Student: How does this antibody Fv sit on its target, the UPF0738 protein BCE_1319 from Bacillus cereus?

The target is: MQNKIQVKSVEKRENALIFCAENSEIEVKELSARNHVLVDSDNLSFLYILENESSFIYVSIPHTCWEAMHEAMNNDVVMFVRVNDIEMELEGLKEEVEYLVENIEGNANYGEELVTAVEKVFL

The starting design is: VH: QITLKESGPTLVKPTQTLTLTCTVSGFSLTKYHVHWIRQPPGKALEWLGVIYRNGDTNYNAAFMSRLTITKDNSKNQVVLTMNNMDPVDTATYYCARTDGDFFTLDYWGQGTLVTVSS VL: DIQMTQSPSSLSASVGDRVTITCKASQDVSKFVAWYQQKPGKAPKLLIPDASKRYTGVPDRFSGSGYGTDFTFTISSLQPEDIATYFCQQAVVYPLTFGQGTKLEIK

Predicted complex (target, then binder):
């Protein structure tokens, strides 16, 4: 995926969870949050959408980060992505993931592997 | 069985307000988003807007000045209101629900043709 | 807004033929393209939600492929009941946008 910011790890702070992404040549300061999450079932990840005037950029949050994300969601902890030393709040991530989990649970249209991974972490 | 059914007038006059009701069955409006889409004769489908499960809305900017979507969860009804109708608004109007990712529409109503004419 | 350009606008084929319909997005939409079937006088039906994944209950002869901007929908062996209009949709952002449709007829 050419327009992807790949999360590799998480960093916990007292009242925040930081998704730490690989460095990218994408100009992050021009991006704004769209409060929207898609499912990438092939890579077992959630994609948070950022945009500028000309393109969409997908922040890939892989299943290896979901346990920390679920904990942050349960404790109402604010979540950020950090790329190129710039931190950006992922507004609405909790609400979007909650909706996705409810619709993925038991839903064969998402594929067995994704459904299993989601149910293991969020249910 | 999941169903959606559009109902309302099939003929309106220019400048009048259109009100369409989508009655749903087999799922809860507290758990799924519902969209309105229309198709003018011989043209592509046009997305009008969505009402989220929590009641928030998002409208296509081209229509947002005259478009309102509301719902009543207990009656299983989603209501489209569109002001100041014009003959170019003649179309088949559909309601549809989201398949889990919020942007794919897994169940659609059969549609209702609305003609706007003097 | 993302424009979805679909071709052809109409198609006539024989039972058993392989049918291919294409859809091009005006910008990168990853795999997030859906394909729908609409028979005359009937509700649209979701066939392919994520470029290549068949929705539950959709026959194996329906398939999709593509990533980024170029997408293909294929019926491997056309059946008489496949007479319909087929259209693509980008499923990335609002406003949702659709291809103009391909009317498929049997010779």

Tutor: The light chain lies against target strands carrying L38, F56 and Y58 and reaches the loop residues D42 and N109, while the heavy chain meets the helix around Y99. H: and L: mark antibody residues, target residues have no prefix, and numbering is sequential along each chain. All structures and binding effects here are predicted by computer, not measured.

Student: What happens with L:D28S and L:D50I?

Tutor: Predicted binding is weaker, so the starting design remains our template, the best design so far. In CDR-L1, L:D28 hydrogen-bonds through its backbone to Y58, while L:D50 in CDR-L2 only grazes V39. Both changes remove a negative charge, but the variant cannot be placed reliably, leaving the cause unclear.

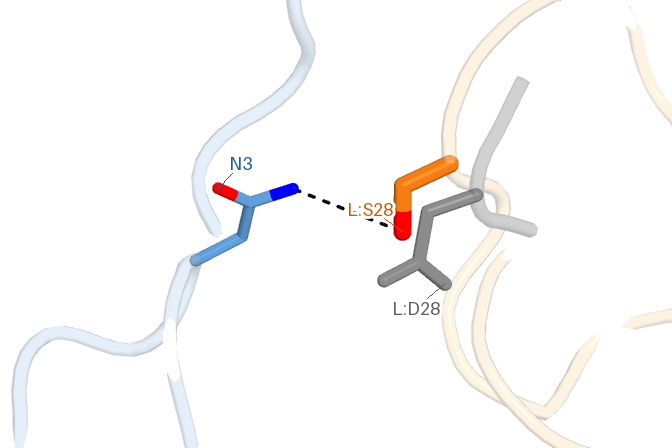
L:D28S is shown with N3, with the old side chain gray, the new one orange and the target blue. In every panel, a dashed line is a polar contact in that particular model; the description keeps to bonds found in a majority of the models.

Student: And L:K31Y?

Tutor: It is expected to reduce affinity and is dropped. This CDR-L1 lysine forms salt bridges with D40 and D42. Tyrosine has no dependable modelled position; its bulky ring may suit this acidic patch poorly.

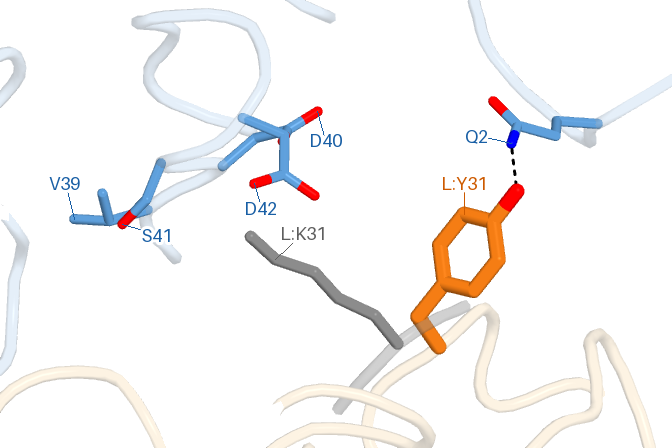
L:K31Y is shown with V39, D40, S41 and D42.

Student: What about H:F103T with L:F32L?

Tutor: The pair underperforms in silico. In the template, H:F103 of CDR-H3 rests on H36, and L:F32 of CDR-L1 covers the hydrophobic strand residues L38, V39 and L47. Smaller side chains might cover this surface less well, though the new arrangement is uncertain.

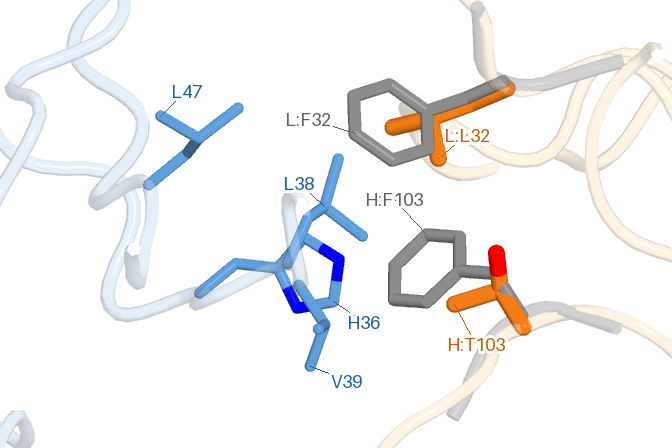
L:F32L and H:F103T are laid onto the template's pose beside H36, L38, V39 and L47.

Student: How does L:D50I fare alongside L:Y55P?

Tutor: This step is a predicted loss. L:Y55 in CDR-L2 lies against N109, and proline both removes the aromatic ring and constrains the backbone. No trustworthy complex emerges. L:D50I appears in two weaker variants, but never alone, so its share is unknown.

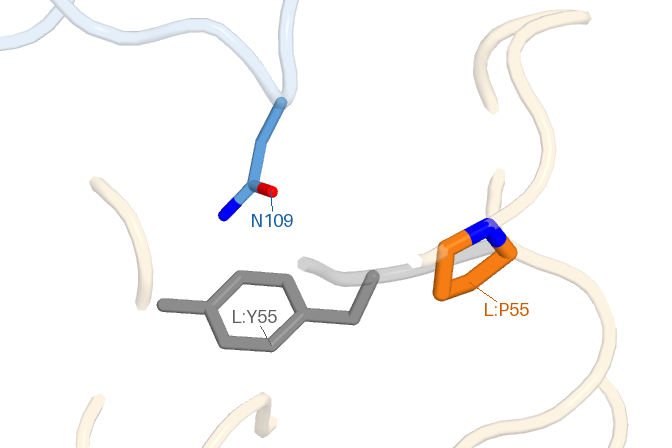
L:Y55P is shown with N109.

Student: Suppose the changes are H:R53S and H:F102L?

Tutor: Together they are predicted to be damaging. H:R53 in CDR-H2 contacts Y99 and forms a salt bridge with E102, while H:F102 in CDR-H3 touches E96 and Y99. Shrinking both plausibly loosens packing against the helix, but the variant's placement is too uncertain to tell.

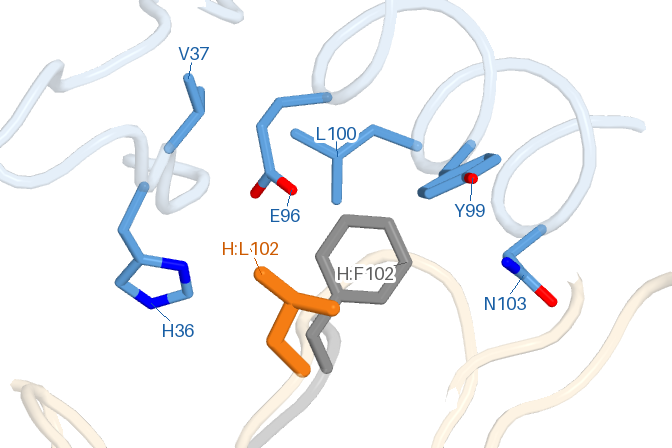
H:F102L is laid onto the template's pose with E96, Y99, L100 and N103.

Student: What does L:S30L do?

Tutor: It is expected to enhance affinity, and this variant becomes the template. Both serine and leucine at this CDR-L1 position contact Y58. Leucine offers the aromatic ring more nonpolar surface, which probably explains the benefit.

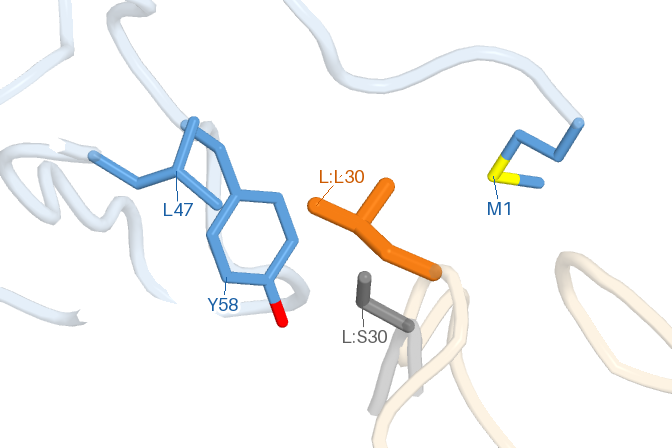
L:S30L is shown with M1, L47 and Y58.

Student: And H:H33V with H:F103N?

Tutor: They are predicted to be tolerated, with no clear gain, so the template stays. Valine in CDR-H1 gives up the histidine's contact with Y99. Asparagine trades the phenylalanine's packing against H36 and L38 for a hydrogen bond to H36, which may offset some of the lost contact.

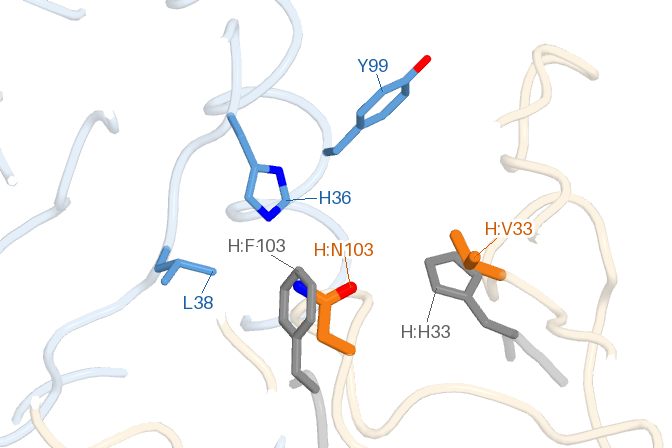
H:F103N and H:H33V are shown with H36, L38 and Y99.

Student: What comes of L:K53F and L:V92L?

Tutor: A large predicted loss. In the template, L:K53 of CDR-L2 hydrogen-bonds to S41 and pairs with the charge of D42; phenylalanine's side chain can do neither. L:V92 of CDR-L3 fits against L38 and Y58, where leucine might be crowded. Without a reliable structure, either explanation is tentative.

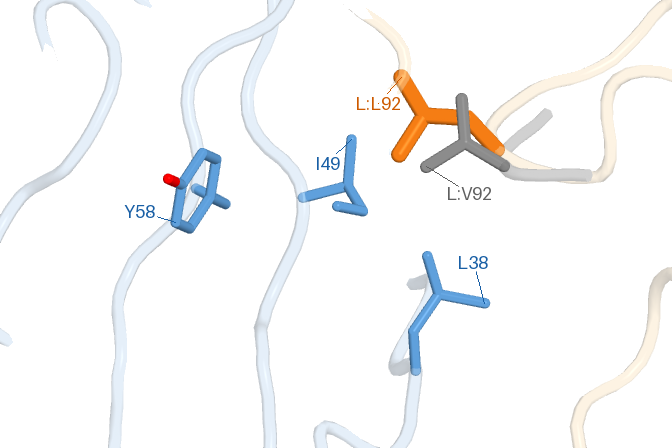
L:V92L is shown with L38, I49 and Y58.

Student: How about L:V93I and L:Y94F?

Tutor: Predicted binding is essentially unchanged, and neither is kept. In CDR-L3, isoleucine adds R34 and H36 to valine's contact with F56, and elsewhere H:N54 reaches Y99, all without evident benefit. Position L:94 bonds to R34 through its backbone, so that link survives removal of the hydroxyl.

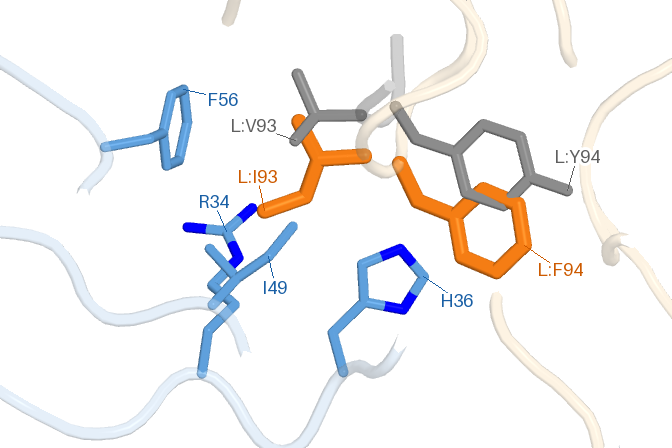
L:V93I and L:Y94F are shown with R34, H36, I49 and F56.

Student: What about H:Y52E together with H:D101Y?

Tutor: Predicted binding is much stronger, and both enter the template. H:D101 in CDR-H3 touches L100 and Y110 and hydrogen-bonds to the latter. Tyrosine instead nestles among V39, I104, Y110 and L114 and bonds to the backbone of Y110, while H:D99 gains a hydrogen bond to Y110. An aromatic ring seems better suited than a charge to these largely nonpolar surroundings. Neither residue at H:52 in CDR-H2 makes lasting contact, but the two changes' contributions are not separated.

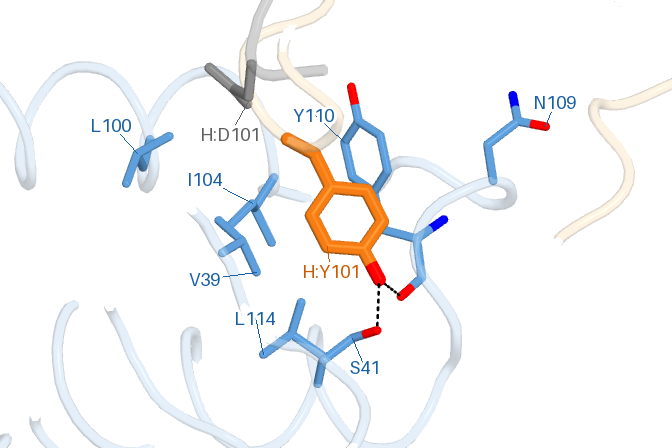
H:D101Y is shown with V39, L100, I104, Y110 and L114.

Student: And H:R53Y with H:G100S?

Tutor: This pair outperforms the template in silico and is carried forward. H:Y53 keeps the contact with Y99 but gives up the salt bridge to E102. In CDR-H3, glycine only brushes the helix, whereas serine sits against Y99 and N103 and hydrogen-bonds to Y99, as H:H33 now does too. A closer fit around Y99 may outweigh the lost charge pair.

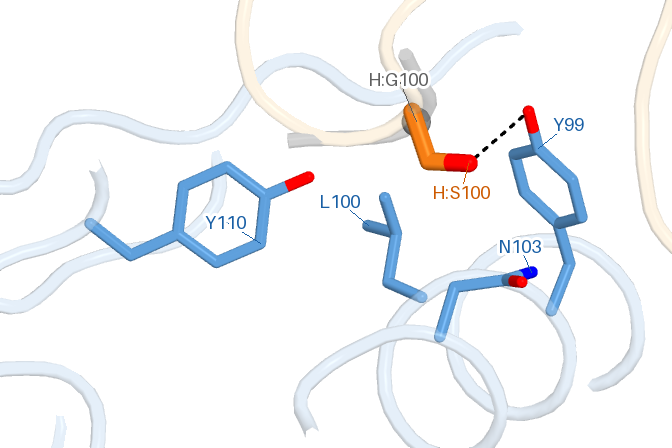
H:G100S is shown with Y99, L100, N103 and Y110.

Student: How do L:F32Y and L:T56V fare?

Tutor: They are expected to reduce affinity and are set aside. Tyrosine preserves the ring's contacts and adds a hydrogen bond to the backbone of V39. In CDR-L2, however, valine loses threonine's backbone and side-chain bonds to N109, and H:F102 and L:Y55 also stop packing there. Releasing that loop may cost more than the new bond returns.

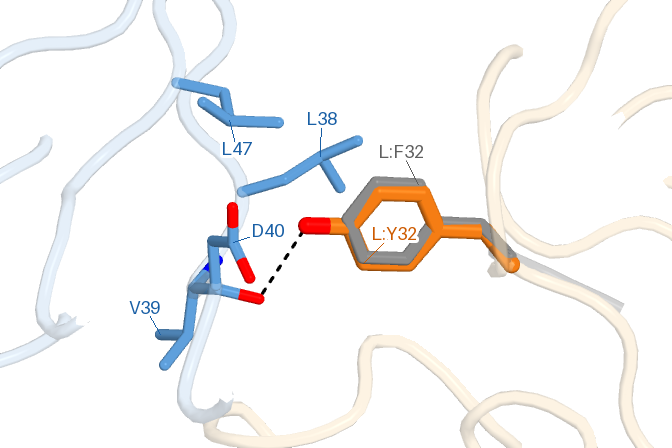
L:F32Y is shown with L38, V39, D40 and L47.

Student: What happens with L:Q27D, L:V29L and L:K31N?

Tutor: These CDR-L1 changes are predicted to be advantageous, and all join the template. Their own contacts do not explain why: L:27 still rests on F56, L:29 still skims Y58, and asparagine loses the salt bridges to D40 and D42. Elsewhere L:Y55 gains packing and a hydrogen bond with N107, so the benefit may be indirect.

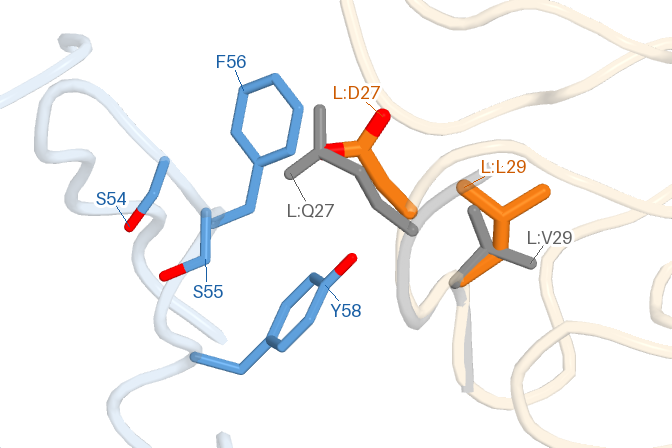
L:Q27D and L:V29L are shown with S54, S55, F56 and Y58.

Student: And L:D50Y alone?

Tutor: Predicted binding is far weaker, so aspartate stays. It hardly reaches S41, whereas tyrosine hydrogen-bonds to it. Yet H:D99 loses its bonds to N107 and Y110, along with its packing against Y110. The larger side chain may disturb how CDR-H3 meets that loop.

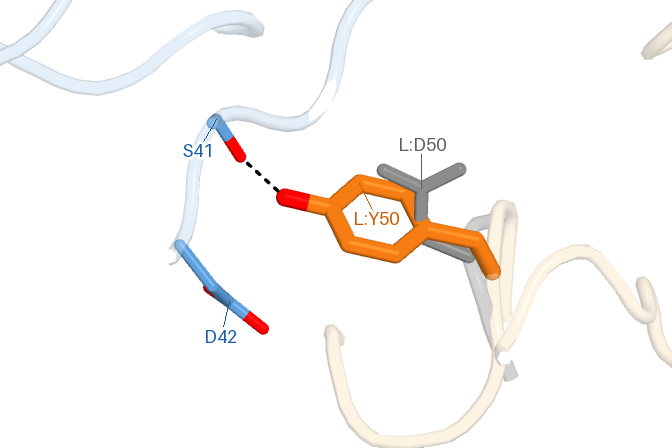
L:D50Y is shown with S41 and D42.

Student: What about H:Y32T and L:V93D?

Tutor: The combination underperforms in silico. In CDR-H1, threonine loses the tyrosine's packing against N103 and only grazes Y99. L:D93 keeps contact with F56 and forms a salt bridge with R34, but lies near the like-charged E51, which may cancel the benefit. Hydrogen bonds also shift in CDR-H3: H:Y101 changes partners, H:D99 loses N107, and H:S100 loses Y99.

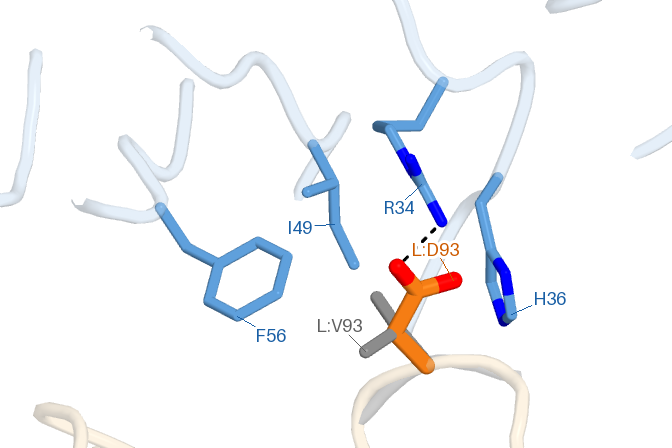
L:V93D is shown with R34, H36, I49 and F56.

Student: How does H:S100G do with H:F103H?

Tutor: This step is predicted to be severely damaging. Serine packs against and hydrogen-bonds to both Y99 and N103; glycine manages only a backbone bond to N103. Histidine retains L38 and bonds to the backbone of V37, but no longer leans on H36. H:D99 also loses N107 and H:Y101 loses L100, suggesting that CDR-H3 is unsettled more widely.

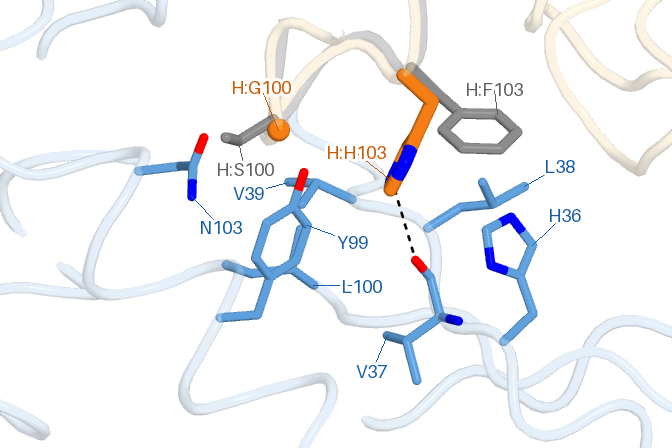
H:S100G and H:F103H are shown with H36, V37, L38, Y99 and N103.

Student: And H:S100N, L:D27T and L:V93G?

Tutor: They give a predicted loss, leaving the template as it is. Asparagine keeps serine's contacts with Y99 and N103. Threonine moves from F56 to S55, and glycine leaves R34 and scarcely meets F56, although L:L29 now reaches that ring. Thinner packing here could contribute, as could rearranged contacts at H:K31, H:D99 and H:Y101.

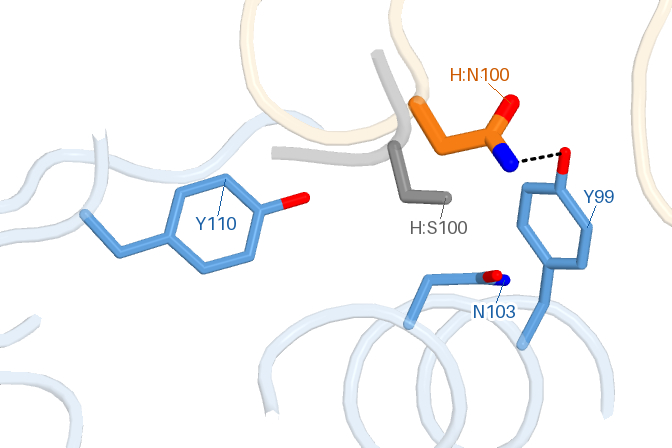
H:S100N is shown with Y99, N103 and Y110.

Student: Which design ranks highest overall?

Tutor: The one carrying L:S30L, H:Y52E, H:D101Y, H:R53Y, H:G100S, L:Q27D, L:V29L and L:K31N. Its predicted binding is far stronger than the starting design's, and its interface is modelled with confidence.

Its sequence is: VH: QITLKESGPTLVKPTQTLTLTCTVSGFSLTKYHVHWIRQPPGKALEWLGVIEYNGDTNYNAAFMSRLTITKDNSKNQVVLTMNNMDPVDTATYYCARTDSYFFTLDYWGQGTLVTVSS VL: DIQMTQSPSSLSASVGDRVTITCKASDDLLNFVAWYQQKPGKAPKLLIPDASKRYTGVPDRFSGSGYGTDFTFTISSLQPEDIATYFCQQAVVYPLTFGQGTKLEIK

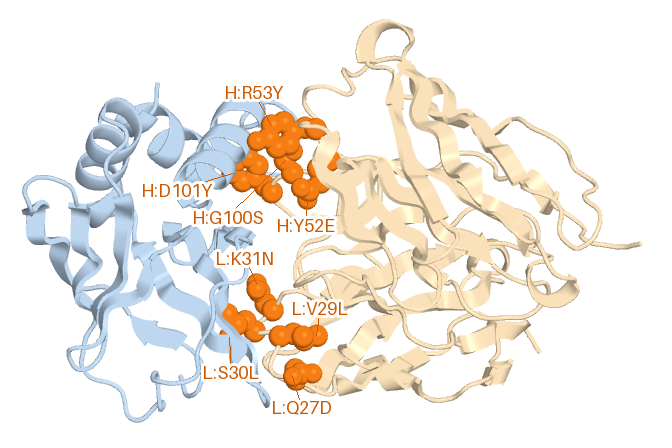
The final complex shows the target in pale blue and the binder in pale orange, with side chains that differ from the start as orange spheres.

Student: So what does this target want from a binder?

Tutor: The predictions favor a CDR-H3 that combines packing with hydrogen bonds: an aromatic H:Y101 among V39, L100, I104, Y110 and L114, a small polar H:S100 against Y99 and N103, and H:D99 bonded to N107 and Y110. The rings of H:Y32, H:H33 and H:Y53 line the same helix.

On the strands they favor nonpolar side chains: L:L30 on Y58, L:F32 over L38, V39 and L47, valines at L:92 and L:93, and H:F103 by H36, although asparagine is tolerated there in one pairing. The target's loops appear to prefer polar partners, with L:K53 at S41 and D42, L:Y55 at N107 and L:T56 at N109. Most of these preferences are inferred from combined changes; only L:S30L shows a predicted gain on its own.

The predictions argue against tyrosine at L:31 or L:50 and, less directly, against glycine at H:100, glycine or aspartate at L:93, and hydrophobic replacements at L:53 or L:56. The salt bridges from H:R53 and L:K31 appear dispensable, and a new hydrogen bond seems a poor trade when it comes with lost contacts along the loop from N107 to Y110.